A nanobody against a Chitinophagaceae nucleotidyltransferase domain protein

The starting design is a nanobody that meets its target, a nucleotidyltransferase domain-containing protein from Chitinophagaceae, with all three CDR loops. All structures and binding effects here are computed predictions, and none was measured.

Target: MAPVVENNIEKIIEACKLMQVKSLHVFGSAARGNDFSSESDIDFLYSMEIDEQGLTKGNFDYFDLLWKLEEITGRKVDLVADKKIRNKYFAESIASDKVKVYEA

Starting design: QVQLQESGGGLVQAGGSLRLSCAASEHTDKFQAMGWFRQAPGKEREFVAAIGRRSGRTYYADSVKGRFTISRDNAKRTQYLQMSSLKPEDTAVYYCAAMSPFGNRLSEEGFDYWGQGTQVTVSS

Modelled complex:
């Protein structure tokens, strides 16, 4: 796990709790740490619970989470939902790389 | 079923302005975001702008930042793209799009619902 994620992990977890995120993982170079550079984006995979009306629980707003993660890390963030990943290579890469940051 | 309908496209001279509208057939408060994409001939569909449903936060592609403004009127179930300082390279079919309740990346694959598109042509 890249230092930028590790050094900020408490702030990241607090943001997840505040927005009632179900789970958050880092994947890609930030999870591996071996090819993460000062110009690398940070890839996060998140999940949410959905009610029967199809709404996310609590006060979740995708852009609030995205913006908060960028503010905390000082990096551009690629925030991916843990659903509807159609590209097989992308899905396999995430599954092999991902590292848990938070789980409710 | 949600239907999105764009309007306001047309022919405009370089430096000019247009306002695009996108009306939804039902309330969009169950989507995480509304946005605009565009596709020029022979190119991939690209992200233009998005506005978050709850927060009202806006995101713009670098190529349009400072020239385009996305806004919404939830009571009318309508979003708007105000385009200013238009350039010939802005010529494209513009698509209104809606993001699922989950939210996802700001790319074509992250949006689940699409309008039919409206042509914007910017002449030199």
């Amino acid at each position: 796990m890249a230092p930028v994620v590790e050094n900020n992990i408490e702030k990241i977890i607090e943001a997840c709790k505040l927005m009632q995120v179900k789970s958050l993982h880092v994947f890609g170079s930030a999870a591996r740490g071996n090819d993460f550079s000062s110009e690398s984006d940070i890839d996060f995979l998140y999940s949410m619970e959905i009610d029967e009306q199809g709404l996310t629980k609590g006060n979740f707003d995708y852009f609030d989470l995205l913006w908060k993660l960028e503010e905390i890390t000082g990096r551009k963030v690629d925030l991916v939902a843990d659903k509807k990943i159609r590209n097989k290579y992308f899905a396999e890469s995430i599954a092999s790389d991902k590292v848990k940051v938070y789980e409710a | 079923q949600v239907q999105l309908q764009e309007s306001g496209g047309g022919l405009v001279q370089a430096g000019g302005s247009l306002r695009l509208s996108c009306a939804a057939s039902e309330h969009t408060d169950k989507f995480q975001a509304m946005g605009w994409f565009r596709q020029a001939p022979g190119k991939e569909r690209e992200f233009v702008a998005a506005i978050g449903r709850r927060s009202g936060r806006t995101y713009y592609a670098d190529s349009v930042k400072g020239r385009f403004t996305i806004s919404r009127d939830n009571a009318k179930r309508t979003q708007y793209l105000q385009m200013s300082s238009l350039k010939p390279e802005d010529t494209a079919v513009y698509y209104c799009a809606a993001m699922s309740p989950f939210g996802n990346r700001l790319s074509e694959e992250g949006f689940d619902y699409w309008g039919q598109g409206t042509q914007v042509t910017v002449s030199s």

Numbering runs sequentially along each chain, with no antibody scheme. CDR1 and CDR2 gather around the target's helical F63 and the loop preceding it, while CDR3 hydrogen-bonds to target strand residues Y46, L79 and A81. Binder R57 and R105 form salt bridges with target D64 and D78. Each mutant is built on the running best and compared with it, and edited residues are always the binder's.

1. R54I/M99A/G103D. R54 hydrogen-bonds to the backbone of target G58, M99 rests against target Y62, and G103's backbone bonds to target Y46. Predicted binding is essentially unchanged, so the starting design stays. I54 lies along target T56, N59 and D61, A99 loses steady contact, and D103 forms a salt bridge with target K83. Gains and losses may cancel.

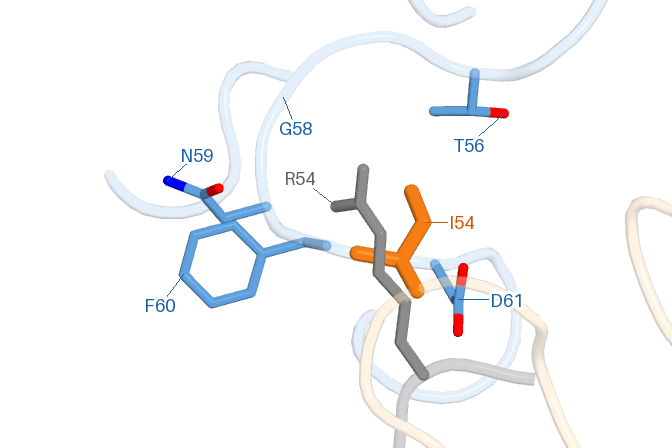
R54I near target T56, N59 and D61, with the old side chain gray, the new one orange and target residues blue. In every panel, a dashed line is a polar contact in that particular model; only those that persist from model to model count as bonds in the text.

2. A33G/P101I. A33 sits against target F63, and P101 against target G54 and L55. Predicted binding is greatly improved, and this becomes the running best. G33 only grazes F63, I101 stays on L55, and new bonds link binder Y59 and D62 to target W67 and K76, respectively. Removing a methyl group and a rigid proline may let the loops settle differently, though neither edit is tested alone.

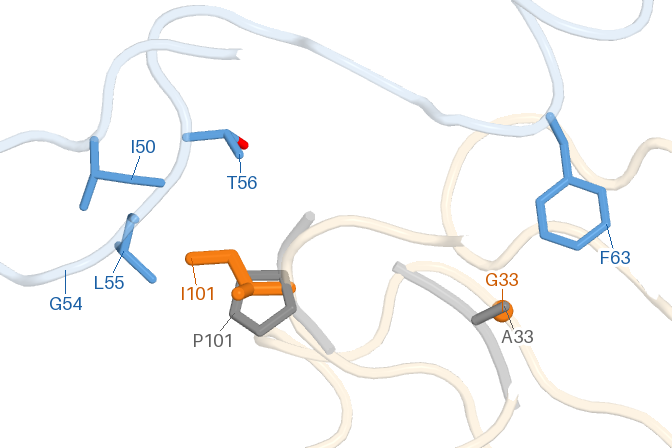
P101I and A33G with target G54, L55 and F63.

3. G52M/S55N. G52 just brushes target F63, and S55 hydrogen-bonds to target D61. The mutant is far less likely to bind, by the model, and is dropped. It has no reliable placement on the target, so the cause is uncertain, but methionine may not fit where glycine sat.

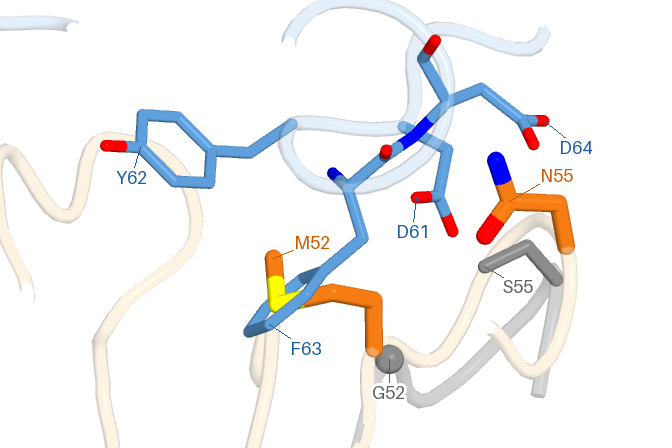
S55N and G52M overlaid on the running best's pose, near target D61 and F63.

4. R54K/G103N. R54 now hydrogen-bonds to target N59, and G103's backbone to target Y46. This pair is predicted to impair binding and is not kept. K54 leans on target D61, N103 makes no lasting contact, and binder F102 also loses its backbone bond to Y46. A side chain at 103 may shift the loop, although aspartate was tolerated in the first mutant.

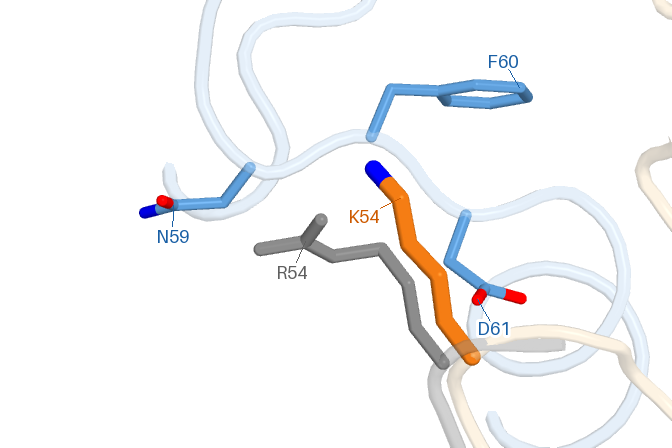
R54K beside target N59, F60 and D61.

5. I101M/R105L. I101 touches target L55. R105 pairs with target D78, lies against V80 and F90, and bonds through its backbone to Y62 and L79. Predicted binding is sharply reduced, and the running best stands. The model cannot place this mutant confidently. Leucine might disturb the backbone pairing, but the methionine could also be responsible.

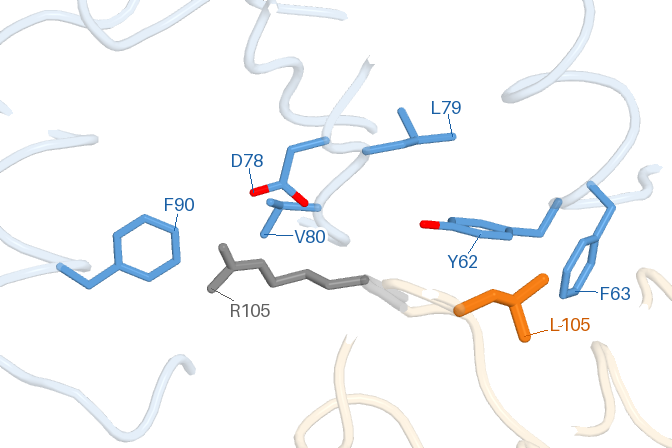
R105L overlaid on the running best's pose, near target Y62, D78 and L79.

6. R53H/M99N. R53 has no steady partner, while M99 lies against target Y62 and F63. Far inferior by the score, this mutant is discarded. No dependable pose emerges. Since alanine at 99 was tolerated earlier, a polar amide beside two aromatic rings is a likelier problem than lost bulk, though H53 may contribute.

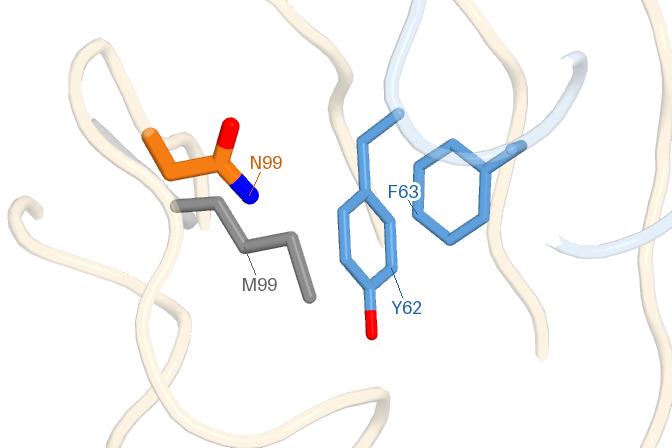
M99N beside target Y62 and F63.

7. R57I/F102Y/N104S. R57 lies across target F63 and W67 and pairs with D64. F102 touches target I50 and bonds through its backbone to Y46, while N104 hydrogen-bonds to target Y62 and A81. The mutant is predicted to bind more tightly and becomes the running best. I57 keeps the aromatic contacts without the salt bridge. Y102 spreads over target Y46, S47, M48, I50, A81 and K83, bonding to M48's backbone, and S104 keeps the A81 bond. Binder Y59 also reaches target E70. Broader packing plausibly outweighs the lost charge pair.

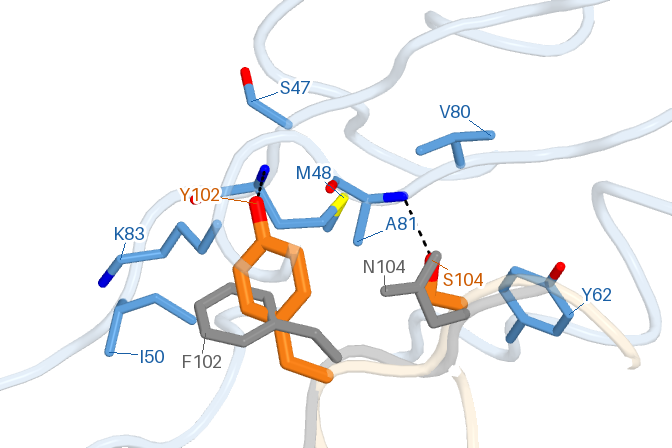
F102Y and N104S with target M48, I50, A81 and K83.

8. Q32L/S104I. Q32 contacts target F60 and Y62 and hydrogen-bonds to Y62's backbone, while S104 bonds to the backbone of target A81. Predicted binding is reduced, so neither edit is kept. L32 hardly reaches the target, I104 holds A81 through backbone bonding and packing, and binder Y59 lets go of target E70. Both edits remove side chains able to hydrogen-bond, which may explain the decline.

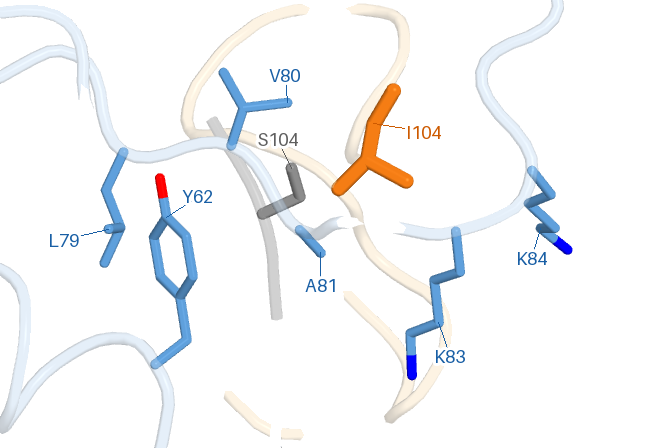
S104I near target A81 and K84.

9. G33F/S104Y/R105L. G33 skims target F63, S104 sits against target A81 and K84, and R105 bonds to target Y62, D78 and L79. The model rates binding much less likely, and the mutant is set aside. Its position on the target is unresolved. Two large rings replace small residues, suggesting crowding, and R105L appears in a second poor mutant.

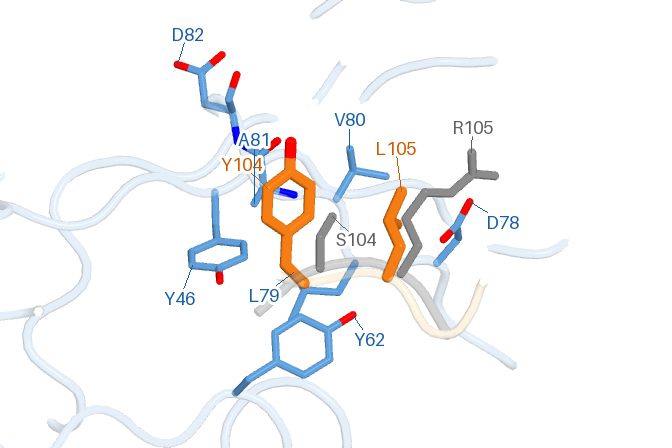
S104Y and R105L overlaid on the running best's pose, near target D78, L79 and A81.

10. M34Y/R105G. M34 makes no steady target contact, and R105 has its salt bridge to target D78 and backbone bonds to Y62 and L79. Predicted binding is improved, and both edits join the running best. Y34 also stays off the target. G105 keeps both backbone bonds, while binder K30, I101 and Y102 gain contacts with target G54, T56 and K84, respectively. The salt bridge thus appears dispensable. Glycine may ease the backbone pairing, though Y34 could act indirectly.

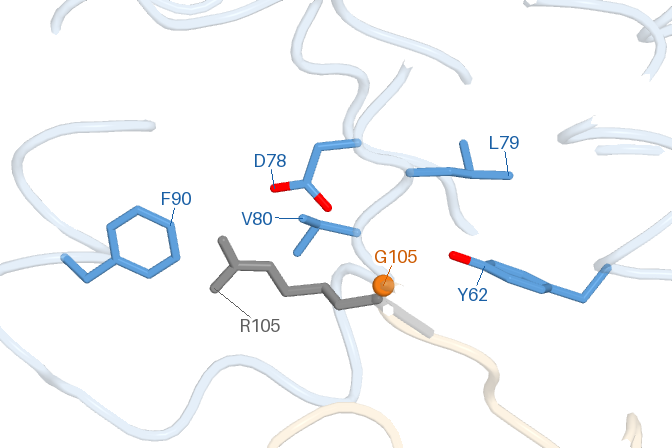
R105G with target Y62, D78 and L79.

11. G33T/Y59W. G33 lightly touches target F63. Y59 lies along target F63, L66, W67 and E70, hydrogen-bonding to the last two. These edits are predicted to impair binding severely and are dropped. The model finds no convincing pose. Tryptophan lacks tyrosine's hydroxyl and threonine adds bulk beside F63, so either could spoil the fit.

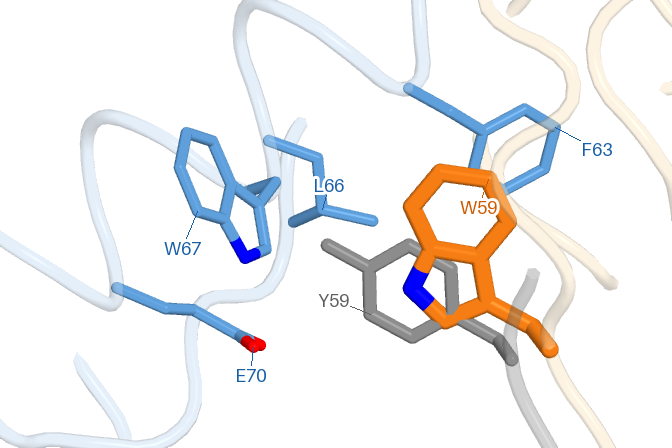
Y59W beside target F63, L66, W67 and E70.

12. K30R/Y59D/S104R. K30 touches target G54 and bonds to Q53's backbone, Y59 covers the target helix from F63 to E70, and S104 bonds to target A81. Much weaker binding is predicted, leaving the running best in place. R30 moves to target L55, D59 lands near target E70, and R104 near target R86. Two like-charge pairings and the loss of Y59's ring probably account for the drop.

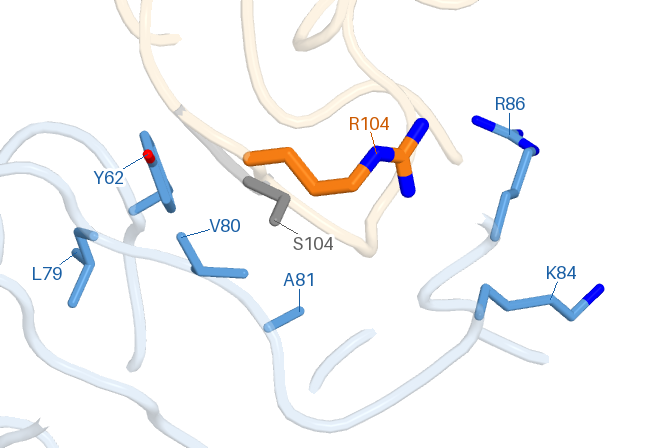
S104R near target A81, K84 and R86.

13. G52D/G105Q/G110Y. G52 and G110 make glancing contact with target F63 and K84, respectively, and G105 bonds to target Y62 and L79. The mutant is far inferior by the score and is not kept. It cannot be positioned with confidence. Replacing three glycines may crowd the interface or restrict backbone shapes the loops need.

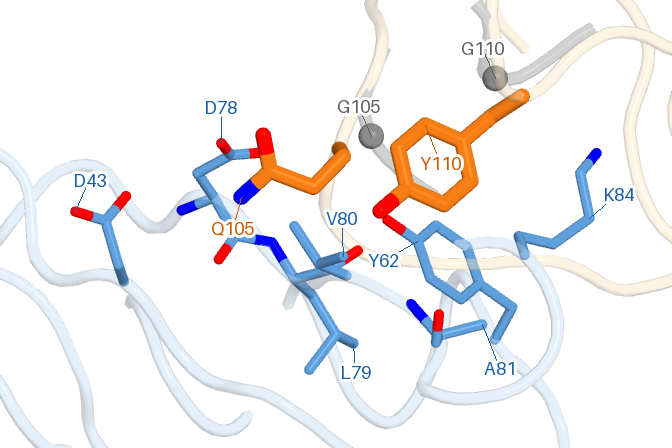
G110Y and G105Q overlaid on the running best's pose, near target Y62, L79 and K84.

14. S55P/I57D. S55 now only skirts target D61, F63 and D64, while I57 rests on target F63 and W67. Predicted binding is strongly reduced, and the running best remains. P55 has no steady contact. D57 still touches F63 but loses W67 and sits near target D61 and D64. Repulsion from this acidic patch is a likely cause, despite a new salt bridge from binder R54 to D64.

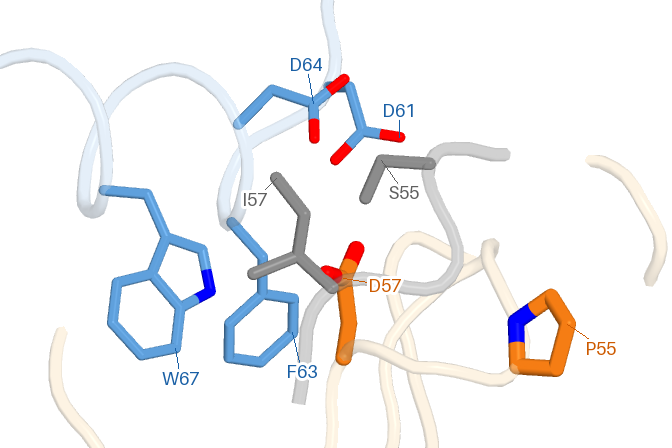
I57D and S55P with target D61, F63, D64 and W67.

15. Y102L/G105S. Y102 contacts target M48, I50, K83 and K84, and G105 makes backbone bonds to target Y62 and L79. The mutant is predicted to bind more weakly and is dropped. S105 preserves both bonds. L102 keeps M48 and I50 and gains a backbone bond to K83, but no longer lies against either lysine. The smaller side chain may cover this surface less well.

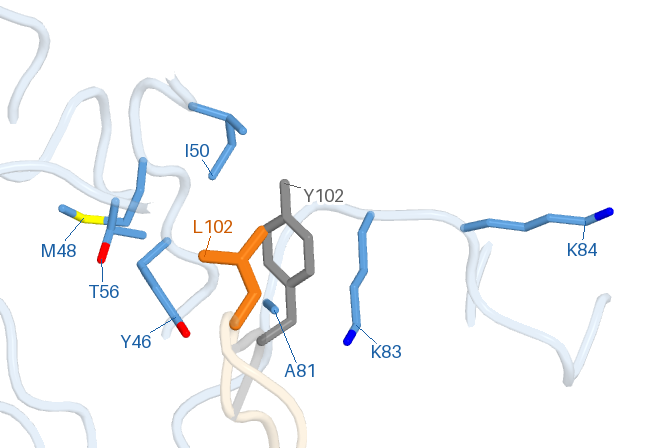
Y102L among target M48, I50, K83 and K84.

16. I57V/G110V. I57 sits on target F63 and W67, and G110 at the edge of target K84. By the model, this mutant is much less likely to bind, so it is discarded. No trustworthy pose is available to explain why. I57V removes only one carbon, so a branched residue replacing G110 seems the larger disturbance.

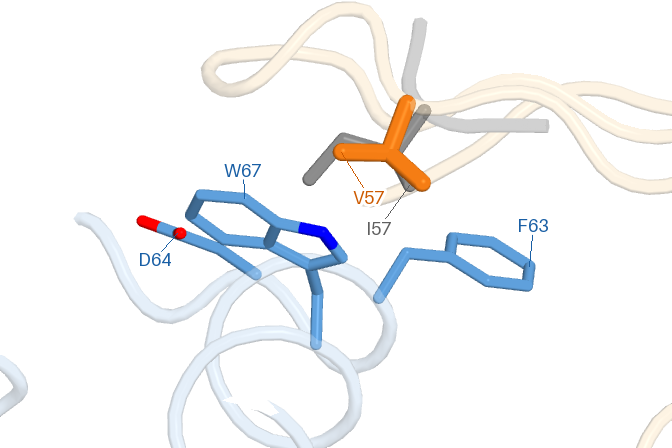
I57V beside target F63, D64 and W67.

17. K30R/I101R/Y102F. K30 meets target Q53 and G54, I101 contacts target I50, L55 and T56, and Y102 spans target M48, I50, K83 and K84. Predicted binding falls steeply, and the running best holds. R30 shifts to target L55, and R101 merely grazes target G54. F102 still packs broadly but leaves the lysines, and binder D112 loses its salt bridge to K84. A charged residue probably suits I101's largely hydrophobic site poorly.

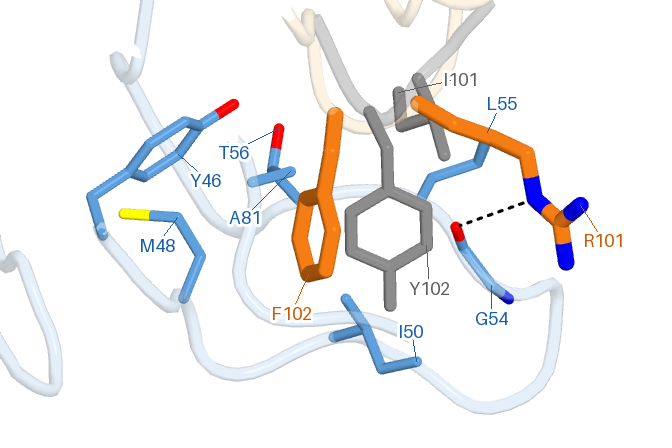
Y102F and I101R with target M48, I50, L55 and T56.

The best design overall is mutant 10, carrying A33G/M34Y/R57I/P101I/F102Y/N104S/R105G. Its modelled interface is confident, and its predicted binding is far better than the starting design's.

Final design: QVQLQESGGGLVQAGGSLRLSCAASEHTDKFQGYGWFRQAPGKEREFVAAIGRRSGITYYADSVKGRFTISRDNAKRTQYLQMSSLKPEDTAVYYCAAMSIYGSGLSEEGFDYWGQGTQVTVSS

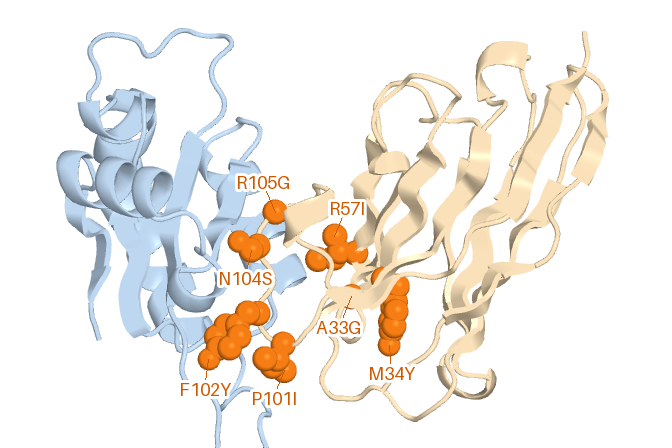
The final complex, with the target pale blue, the binder pale orange and side chains that differ from the start as orange spheres.

Because edits always came in groups, preferences at single positions are inferences. The predictions favor covering the target's Y62, F63, L66 and W67 with nonpolar side chains, from binder A50, I57, M99 and L106, together with a tyrosine at 59 that also hydrogen-bonds to target W67 and E70. They favor isoleucine at 101 against target I50 and L55, and tyrosine at 102 reaching from target M48 to K84.

Along the target's strands, the model prefers small residues, with binder G103, S104 and G105 bonding to Y46, A81 and L79, respectively. Binder K30, Q32 and D112 add polar links to target Q53, Y62 and K84, while the original salt bridges to target D64 and D78 appear unnecessary. The predictions disfavor acidic residues at binder 57 and 59, arginine at 101 and 104, bulk at 104, and larger replacements for the glycines at 33, 52, 105 and 110.